# Mutating a nanobody against an ArsR-type helix-turn-helix protein

How does a binder grip a surface where charged side chains lie among nonpolar ones? Burying a charge costs it its water, while covering a nonpolar patch takes a close fit in shape. The target here, an HTH ArsR-type domain-containing protein from Micrococcaceae, poses both problems at a site built from helices, strands and loops.

Target sequence: MAIGLMGNRARVDILRRLSMLGPSTIGRLQAAVDISRPSLNRHLDFLAEAGLVQTDPPAGMRHGKDVVYMVQSSRVRELTQEYISYVEGL

Starting nanobody (VHH): EVQLVESGGGLVQPGGSLRLSCTASGMTSSNNYLGWYRQAPGNQRELAATINNDGTAYYADSVKGRFTISRDKNTVYLQMNSLKPEDTAVYYCHLFEVYSGSGSADYWGQGTQVTVSS

Co-folded model of the target and the binder:
Amino acid sequence: MAIGLMGNRARVDILRRLSMLGPSTIGRLQAAVDISRPSLNRHLDFLAEAGLVQTDPPAGMRHGKDVVYMVQSSRVRELTQEYISYVEGL
Amino acid sequence: EVQLVESGGGLVQPGGSLRLSCTASGMTSSNNYLGWYRQAPGNQRELAATINNDGTAYYADSVKGRFTISRDKNTVYLQMNSLKPEDTAVYYCHLFEVYSGSGSADYWGQGTQVTVSS
């Protein structure tokens, strides 16, 4: 739900910072946001399940490799437009 | 001891093309991304394009369809087509190395100026 995402400052901050940083490990991202590691993990899981963040390697292919996170910009743009439309009564 | 040597910047008219190259030496991780970030005056440095050592590429939305990143081992190329005045920036070669146990390192080149102006 676009409203649930846009109403959560931590998730928006994560998306903003990850967009600016490019592909990042969780440690690199944590250095850029003021969020505890457990909370950051939970937000990243939410964002990945929502399709707003993707991982390298993909889910299910991680065989002990460190995960790199990146923003799905087209999906973020799509969700933002849905939020605007909702606010405008459309 | 990581060194990044970039080249290929310059002045070009709108609609023109440029090709950047960067050669990295001293890398210690096989899990790495090599690419370009750019910084226009008054702005924060931002991703333009990057590609990991297995060939998976990632682009900023503002350059998708116009820029193509490619890589041959330690050398990365950015083909910039259909250039616009808003592409004017210093382009920095960037190496992101991912280490076992979630460690990582960033390395930056000195930057090359790209100016798109009539």

Residues are numbered sequentially along each chain, without an antibody numbering scheme. Nothing here is measured in a lab: every structure and every effect is a computed prediction. Each design is made from, and compared with, the best one so far, called the parent.

## G101→H

The nanobody's G101, in CDR3, hydrogen-bonds through its backbone to the target's loop residue D66. In the G101→H mutant, predicted binding is preserved. The histidine only grazes D66, which suggests that the backbone bond matters little. The parent is unchanged.

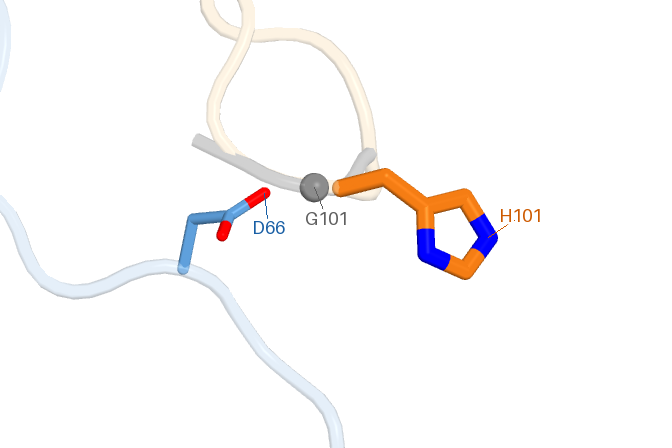
G101→H beside target D66, with the old side chain gray, the new one orange and target residues blue. Each close-up shows one of several predicted models, with close polar atoms joined by dashes; only those that persist from model to model count as bonds in the text.

## A105→V

A105, also in CDR3, has no lasting contact with the target. The predicted affinity of the A105→V variant comes out about even with the parent's, and the mutation is not kept.

Valine makes no steady contact either, yet the pose shifts. The nanobody's Y33 trades packing on target P23 for D56, its Y37 leaves L21 for P23, and its E46 reaches S73. These exchanges apparently balance out.

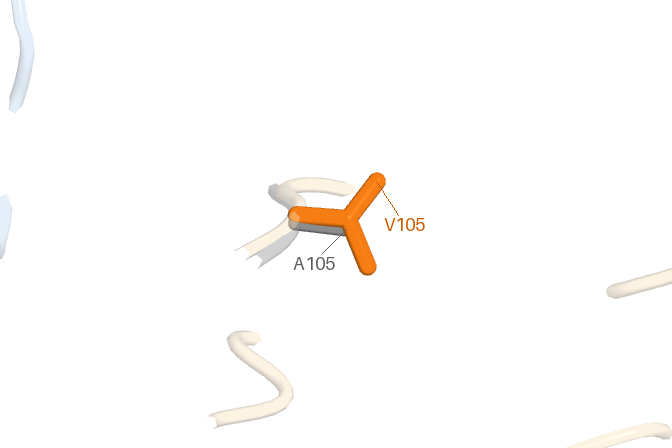
A105→V, with the old binder laid onto the new pose and no target residue close enough to draw.

## Y33→D

In CDR1, Y33 packs against the target's P23 and V68 and hydrogen-bonds to D56. The Y33→D change is predicted to hurt binding badly, so tyrosine stays. No reliable pose emerges. Aspartate probably fails twice over, removing the ring's packing surface and bringing a negative charge near D56.

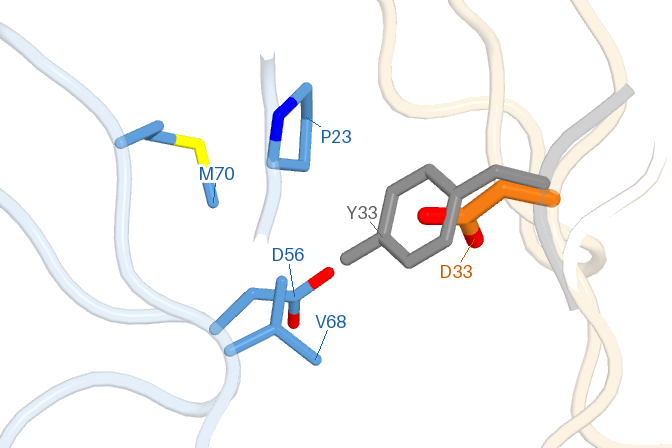
Y33→D laid onto the earlier design's pose, with target P23, D56, V68 and M70.

## Y58→F

Y58, in CDR2, rests on the target's P23 and M70. Given Y58→F, the variant is expected to surpass the parent, and it becomes the new parent.

The phenylalanine packs on the strand residues D56 and M70, and the nanobody's Y33, Y37 and E46 change partners as they do with A105→V. Since that shift brings no gain there, it is unlikely to be the whole explanation. A ring without a hydroxyl may simply settle more easily against the strands in this design.

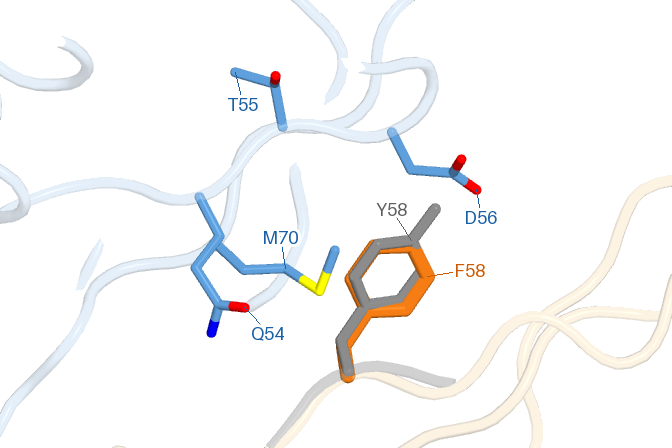
Y58→F, with the old binder laid onto the new pose, beside target Q54, T55, D56 and M70.

## Y33→R

In the new parent, Y33 hydrogen-bonds to target D56 and packs on both D56 and V68. The Y33→R mutant shows diminished binding in the prediction and is set aside.

Arginine forms a salt bridge with D56 and packs on D56 and M70, but leaves V68. The nanobody's F58 moves from D56 to Q54 and Q72, and its Y59 loses a backbone hydrogen bond to Q54. The charge pair seems a poor exchange for the fit of the ring.

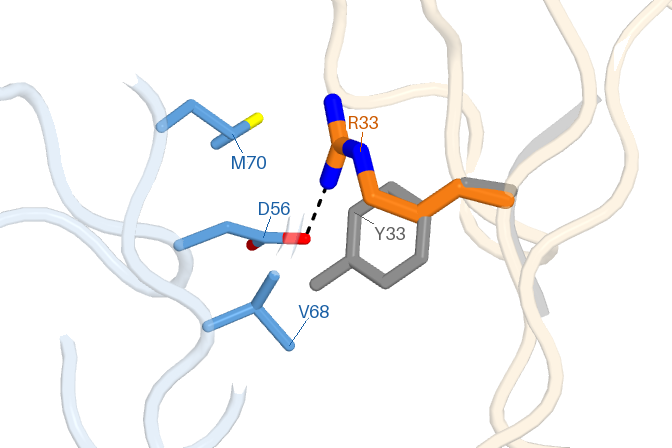
Y33→R among target D56, V68 and M70.

## D106→E

D106, in CDR3, forms a salt bridge with R28 on a target helix. Set against the parent, the D106→E variant comes out behind in predicted affinity and is dropped.

The salt bridge survives and CDR3 even gains contacts with target S24 and D66. Elsewhere, the nanobody's E46, L47 and Y59 lose their hold on S73, M70 and Q72, respectively. Accommodating the longer acid may loosen that side of the interface.

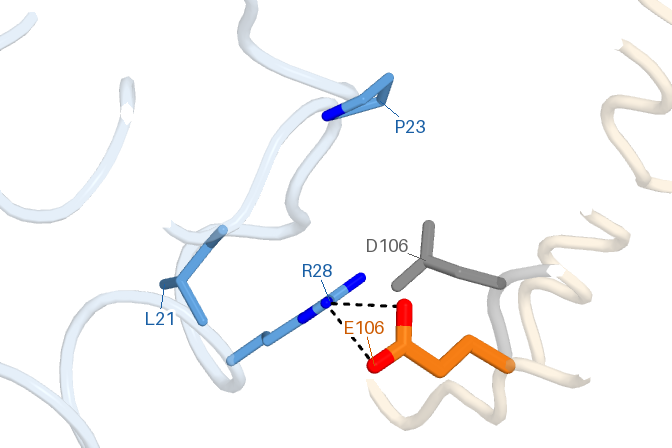
D106→E with target L21, P23 and R28.

## Y99→K

Y99, in CDR3, just brushes the target's D66. The Y99→K change is computed to be neutral for binding, so the parent stands. Although D66 offers an opposite charge, lysine finds no steady partner and presumably stays in solvent. New packing between the nanobody's D61 and target Q72 brings no evident benefit.

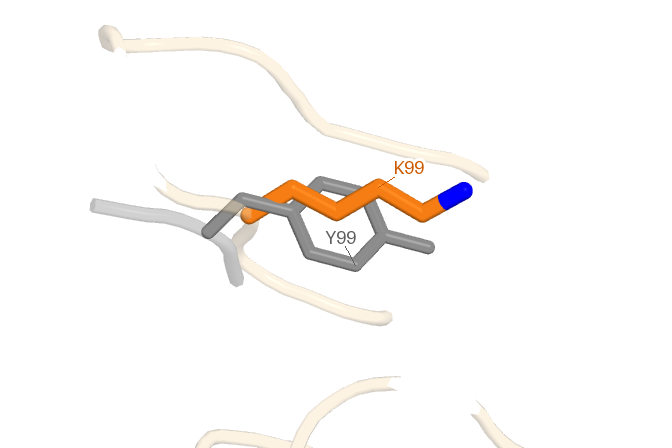
Y99→K, with no target residue close enough to draw.

## D106→S

The parent still pairs D106 with target R28. Given D106→S, the variant is expected to fall far short of the parent, and it is discarded. The complex cannot be modelled with confidence. Serine gives up the charge and is probably too small to offer useful packing in its place.

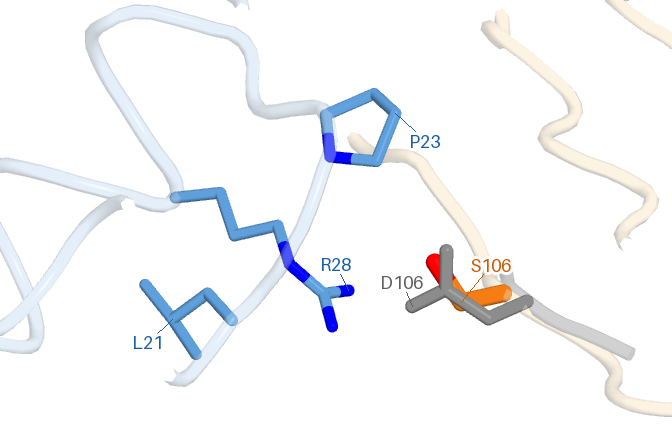
D106→S near target L21, P23 and R28.

## D106→L

This mutation replaces the same salt-bridging aspartate with a nonpolar residue of similar shape. In the D106→L mutant, predicted binding is enhanced, and this design takes over as parent.

Leucine packs on the target's P23 and R28. The nanobody's Y37, D61 and F96 gain packing on G22, Q72 and S24, respectively, while its H94 slips off P23. Arginine has a hydrocarbon stretch as well as a charged tip, and nonpolar contact with it and the proline ring seems to be worth more than the salt bridge. Serine would supply neither interaction.

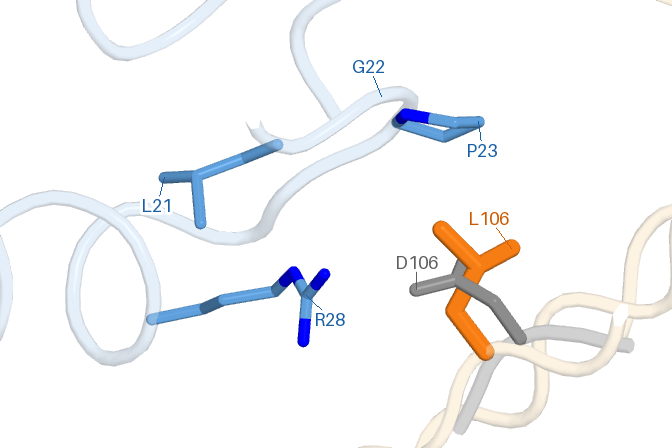
D106→L with target L21, G22, P23 and R28.

## Y33→R in the F58/L106 parent

Y33 still lies against target D56 and V68, hydrogen-bonded to the former. The predicted affinity of the Y33→R variant comes out far behind the parent's, and tyrosine is retained. This time arginine yields no trustworthy pose. The contacts do not explain why the penalty is larger in this background.

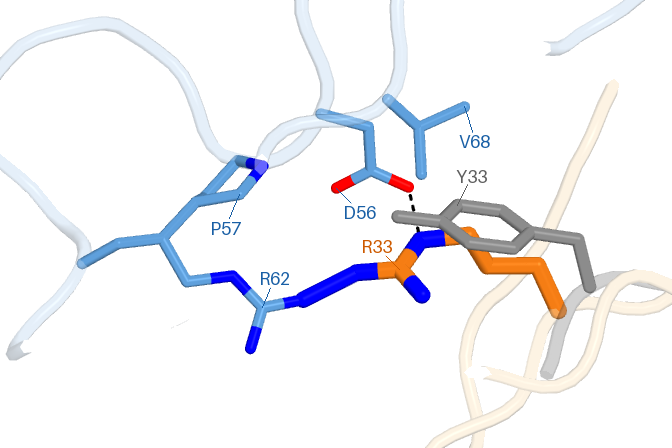
Y33→R near target D56, P57, R62 and V68.

## Y33→L

Here an aliphatic side chain replaces the tyrosine that spans target D56 and V68. The Y33→L change is predicted to hurt binding severely and is not adopted. The binding mode becomes uncertain, so hydrophobicity alone appears insufficient. Leucine lacks both the flat ring and the hydroxyl that can bond to D56.

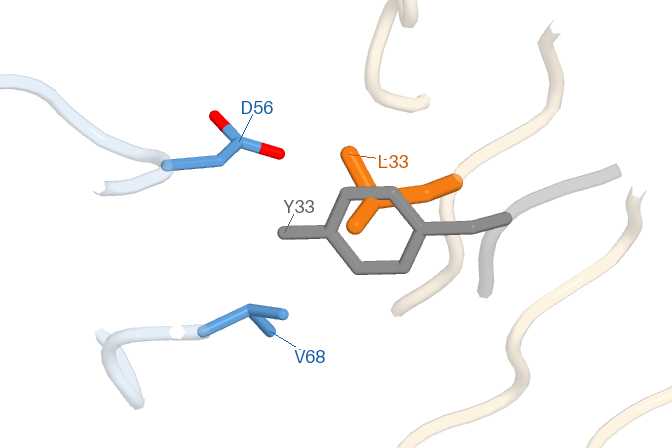
Y33→L beside target D56 and V68.

## S104→G

S104, in CDR3, makes only glancing contact with the target's T25 and R28. Given S104→G, the variant is expected to fall short of the parent, so serine stays.

Glycine touches the same residues just as lightly. The nanobody's S102 gains backbone hydrogen bonds to T25 and G27, and its H94 returns to P23, but L106 loses its packing on R28. That loss, or the cost of ordering a more flexible loop, may outweigh the gains.

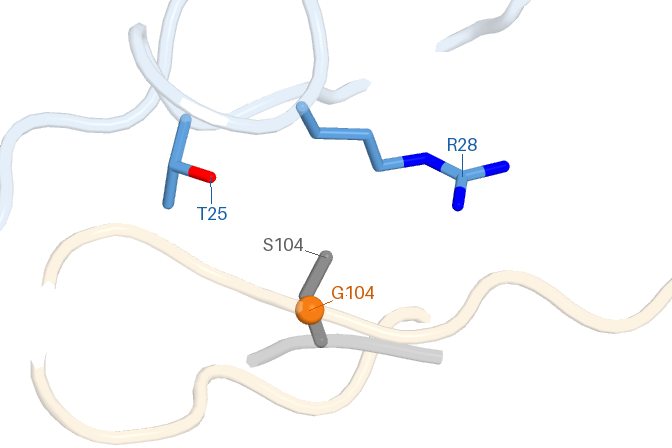
S104→G beside target T25 and R28.

## F58→H

The nanobody's F58 covers target D56 and M70. In the F58→H mutant, predicted binding is greatly diminished, and the parent is kept.

Histidine holds only M70. Nearby, the nanobody's L47 loses its packing on M70, and its N52 and Y59 lose hydrogen bonds to D56 and Q54. A smaller, more polar ring seems unable to support this cluster of contacts.

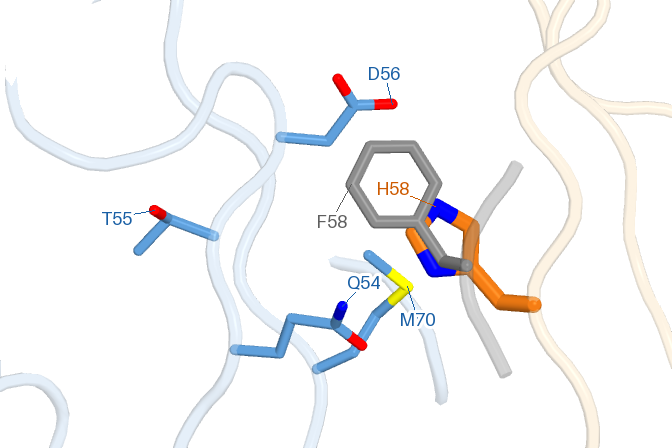
F58→H with target Q54, T55, D56 and M70.

## H94→L

H94, at the base of CDR3, scarcely reaches the target's P23. The predicted affinity of the H94→L variant comes out far ahead of the parent's, making it the new parent.

Leucine packs on P23, and the nanobody's T50 gains contact with M70. A proline ring offers no hydrogen-bonding partner to a histidine, so a nonpolar neighbour is likely the better match. With F96 and L106, the new leucine forms a hydrophobic group around P23.

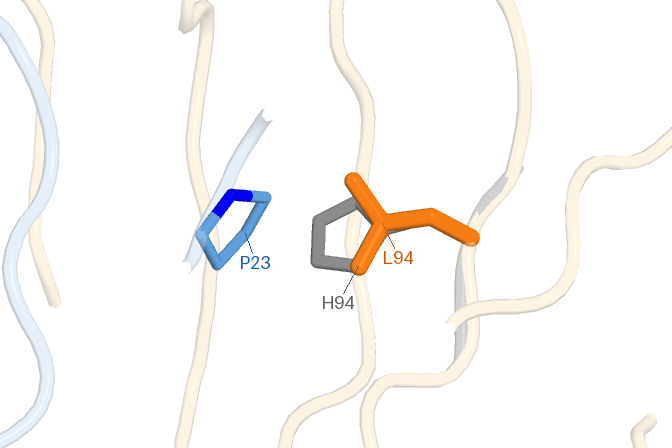
H94→L beside target P23.

## Y33→D in the F58/L94/L106 parent

Y33 has kept its hydrogen bond to target D56 and its packing on D56 and V68. The Y33→D change is again predicted to hurt binding heavily and is rejected. No dependable pose is found, so the gains elsewhere apparently cannot offset a lost ring and an acid placed near D56.

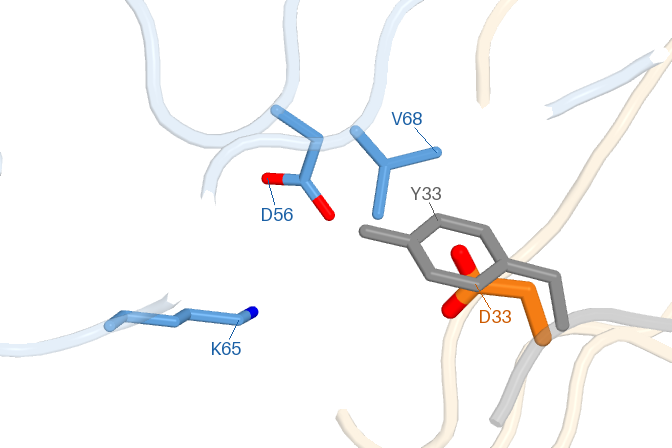
Y33→D laid onto the earlier design's pose, with target D56, K65 and V68.

## F96→Q

F96, in CDR3, packs across the target's P23, S24, T25, R28 and V68. Given F96→Q, the variant is expected to fall far below the parent, and phenylalanine remains. The prediction settles on no convincing complex. A flexible, polar glutamine probably cannot replace a broad ring that contacts loop, helix and strand together.

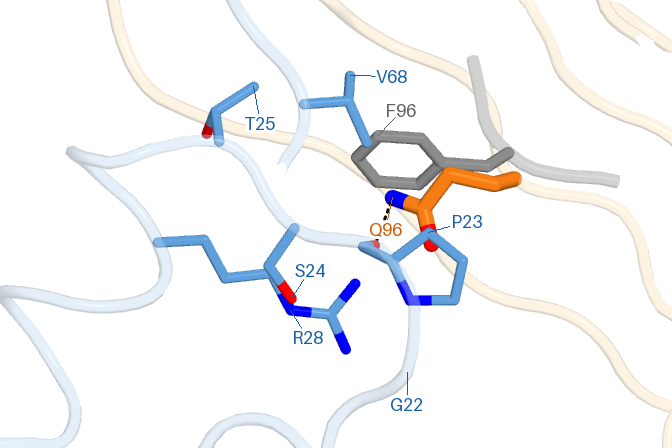
F96→Q among target G22, P23, S24, T25, R28 and V68.

## F58→Y

This mutation restores the original hydroxyl to the ring lying on target D56 and M70. In the F58→Y mutant, predicted binding is preserved, so the parent keeps F58.

Tyrosine packs on Q54, T55, D56 and M70 and hydrogen-bonds to D56. The added contacts may only repay the cost of taking the hydroxyl out of water. Phenylalanine's earlier advantage thus seems to depend on the background.

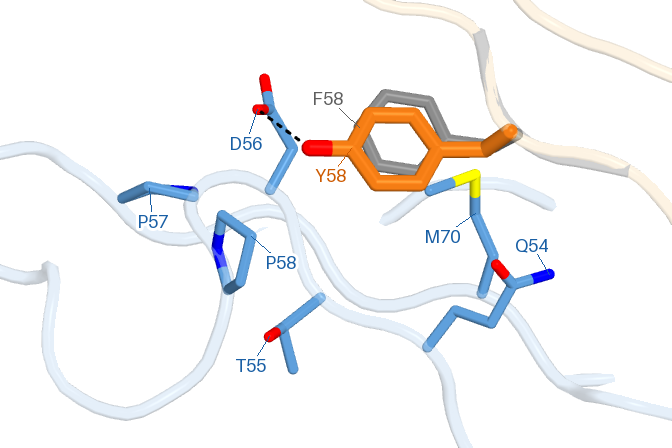
F58→Y with target Q54, T55, D56, P57, P58 and M70.

## L106→E

The nanobody's L106 packs on target P23 and R28. Set against the parent, the L106→E variant comes out behind in predicted affinity and is not carried forward.

Glutamate packs on R28 and forms a salt bridge with it, but abandons P23. The nanobody's F96 loses T25 and R28, and its T50 loses M70. Once more, the ion pair appears to be worth less than leucine's packing.

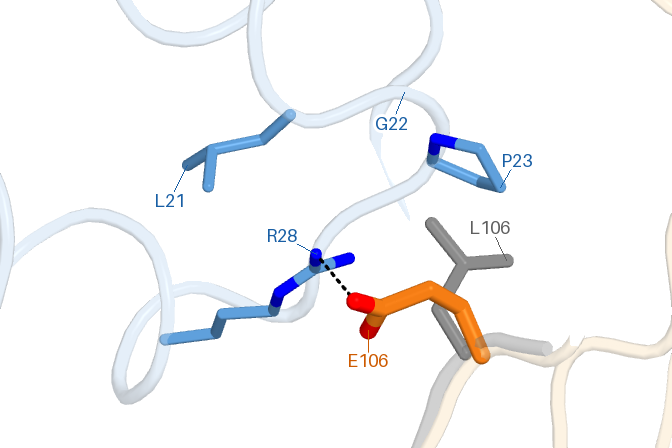
L106→E with target L21, G22, P23 and R28.

## The best design: Y58→F/H94→L/D106→L

The best design carries Y58→F/H94→L/D106→L. It is predicted to bind far better than the starting nanobody, and its interface is modelled with confidence.

Final sequence: EVQLVESGGGLVQPGGSLRLSCTASGMTSSNNYLGWYRQAPGNQRELAATINNDGTAFYADSVKGRFTISRDKNTVYLQMNSLKPEDTAVYYCLLFEVYSGSGSALYWGQGTQVTVSS

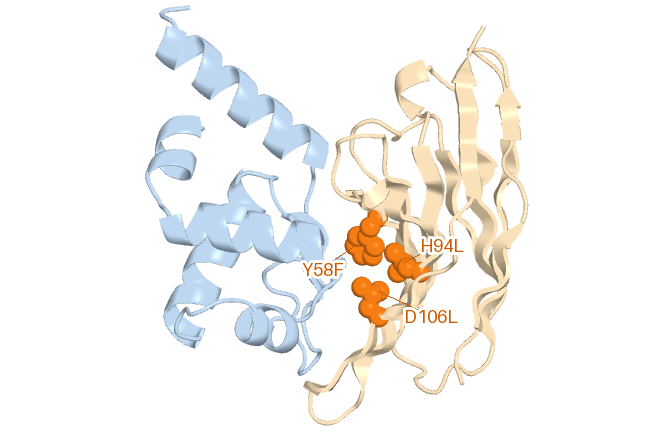
The whole final complex, with the target pale blue, the binder pale orange and the side chains that differ from the start as orange spheres.

## What this target wants from a binder

The predictions favor nonpolar cover for the target's P23 and neighbouring R28, supplied by leucines at binder positions 94 and 106 and the broad ring of F96. At 106, aspartate does better than glutamate or serine, but leucine does best.

On the target's strands, they favor aromatic rings. Binder position 33 prefers tyrosine, which bonds to D56 while packing on V68. Position 58 wants a six-membered ring over D56 and M70, with phenylalanine and tyrosine about equal in the final background. The binder's L47 and T50 also pack on M70, while N52, Y59 and D61 add hydrogen bonds and E46 pairs with target R77, though these positions are untested.

The substitutions tried at binder positions 99, 101 and 105 make little predicted difference. The ones to avoid are aspartate, arginine or leucine at 33, histidine at 58, glutamine at 96 and glycine at 104. Above all, the predictions argue against trading well-fitted packing for a salt bridge, even where the target presents a charge.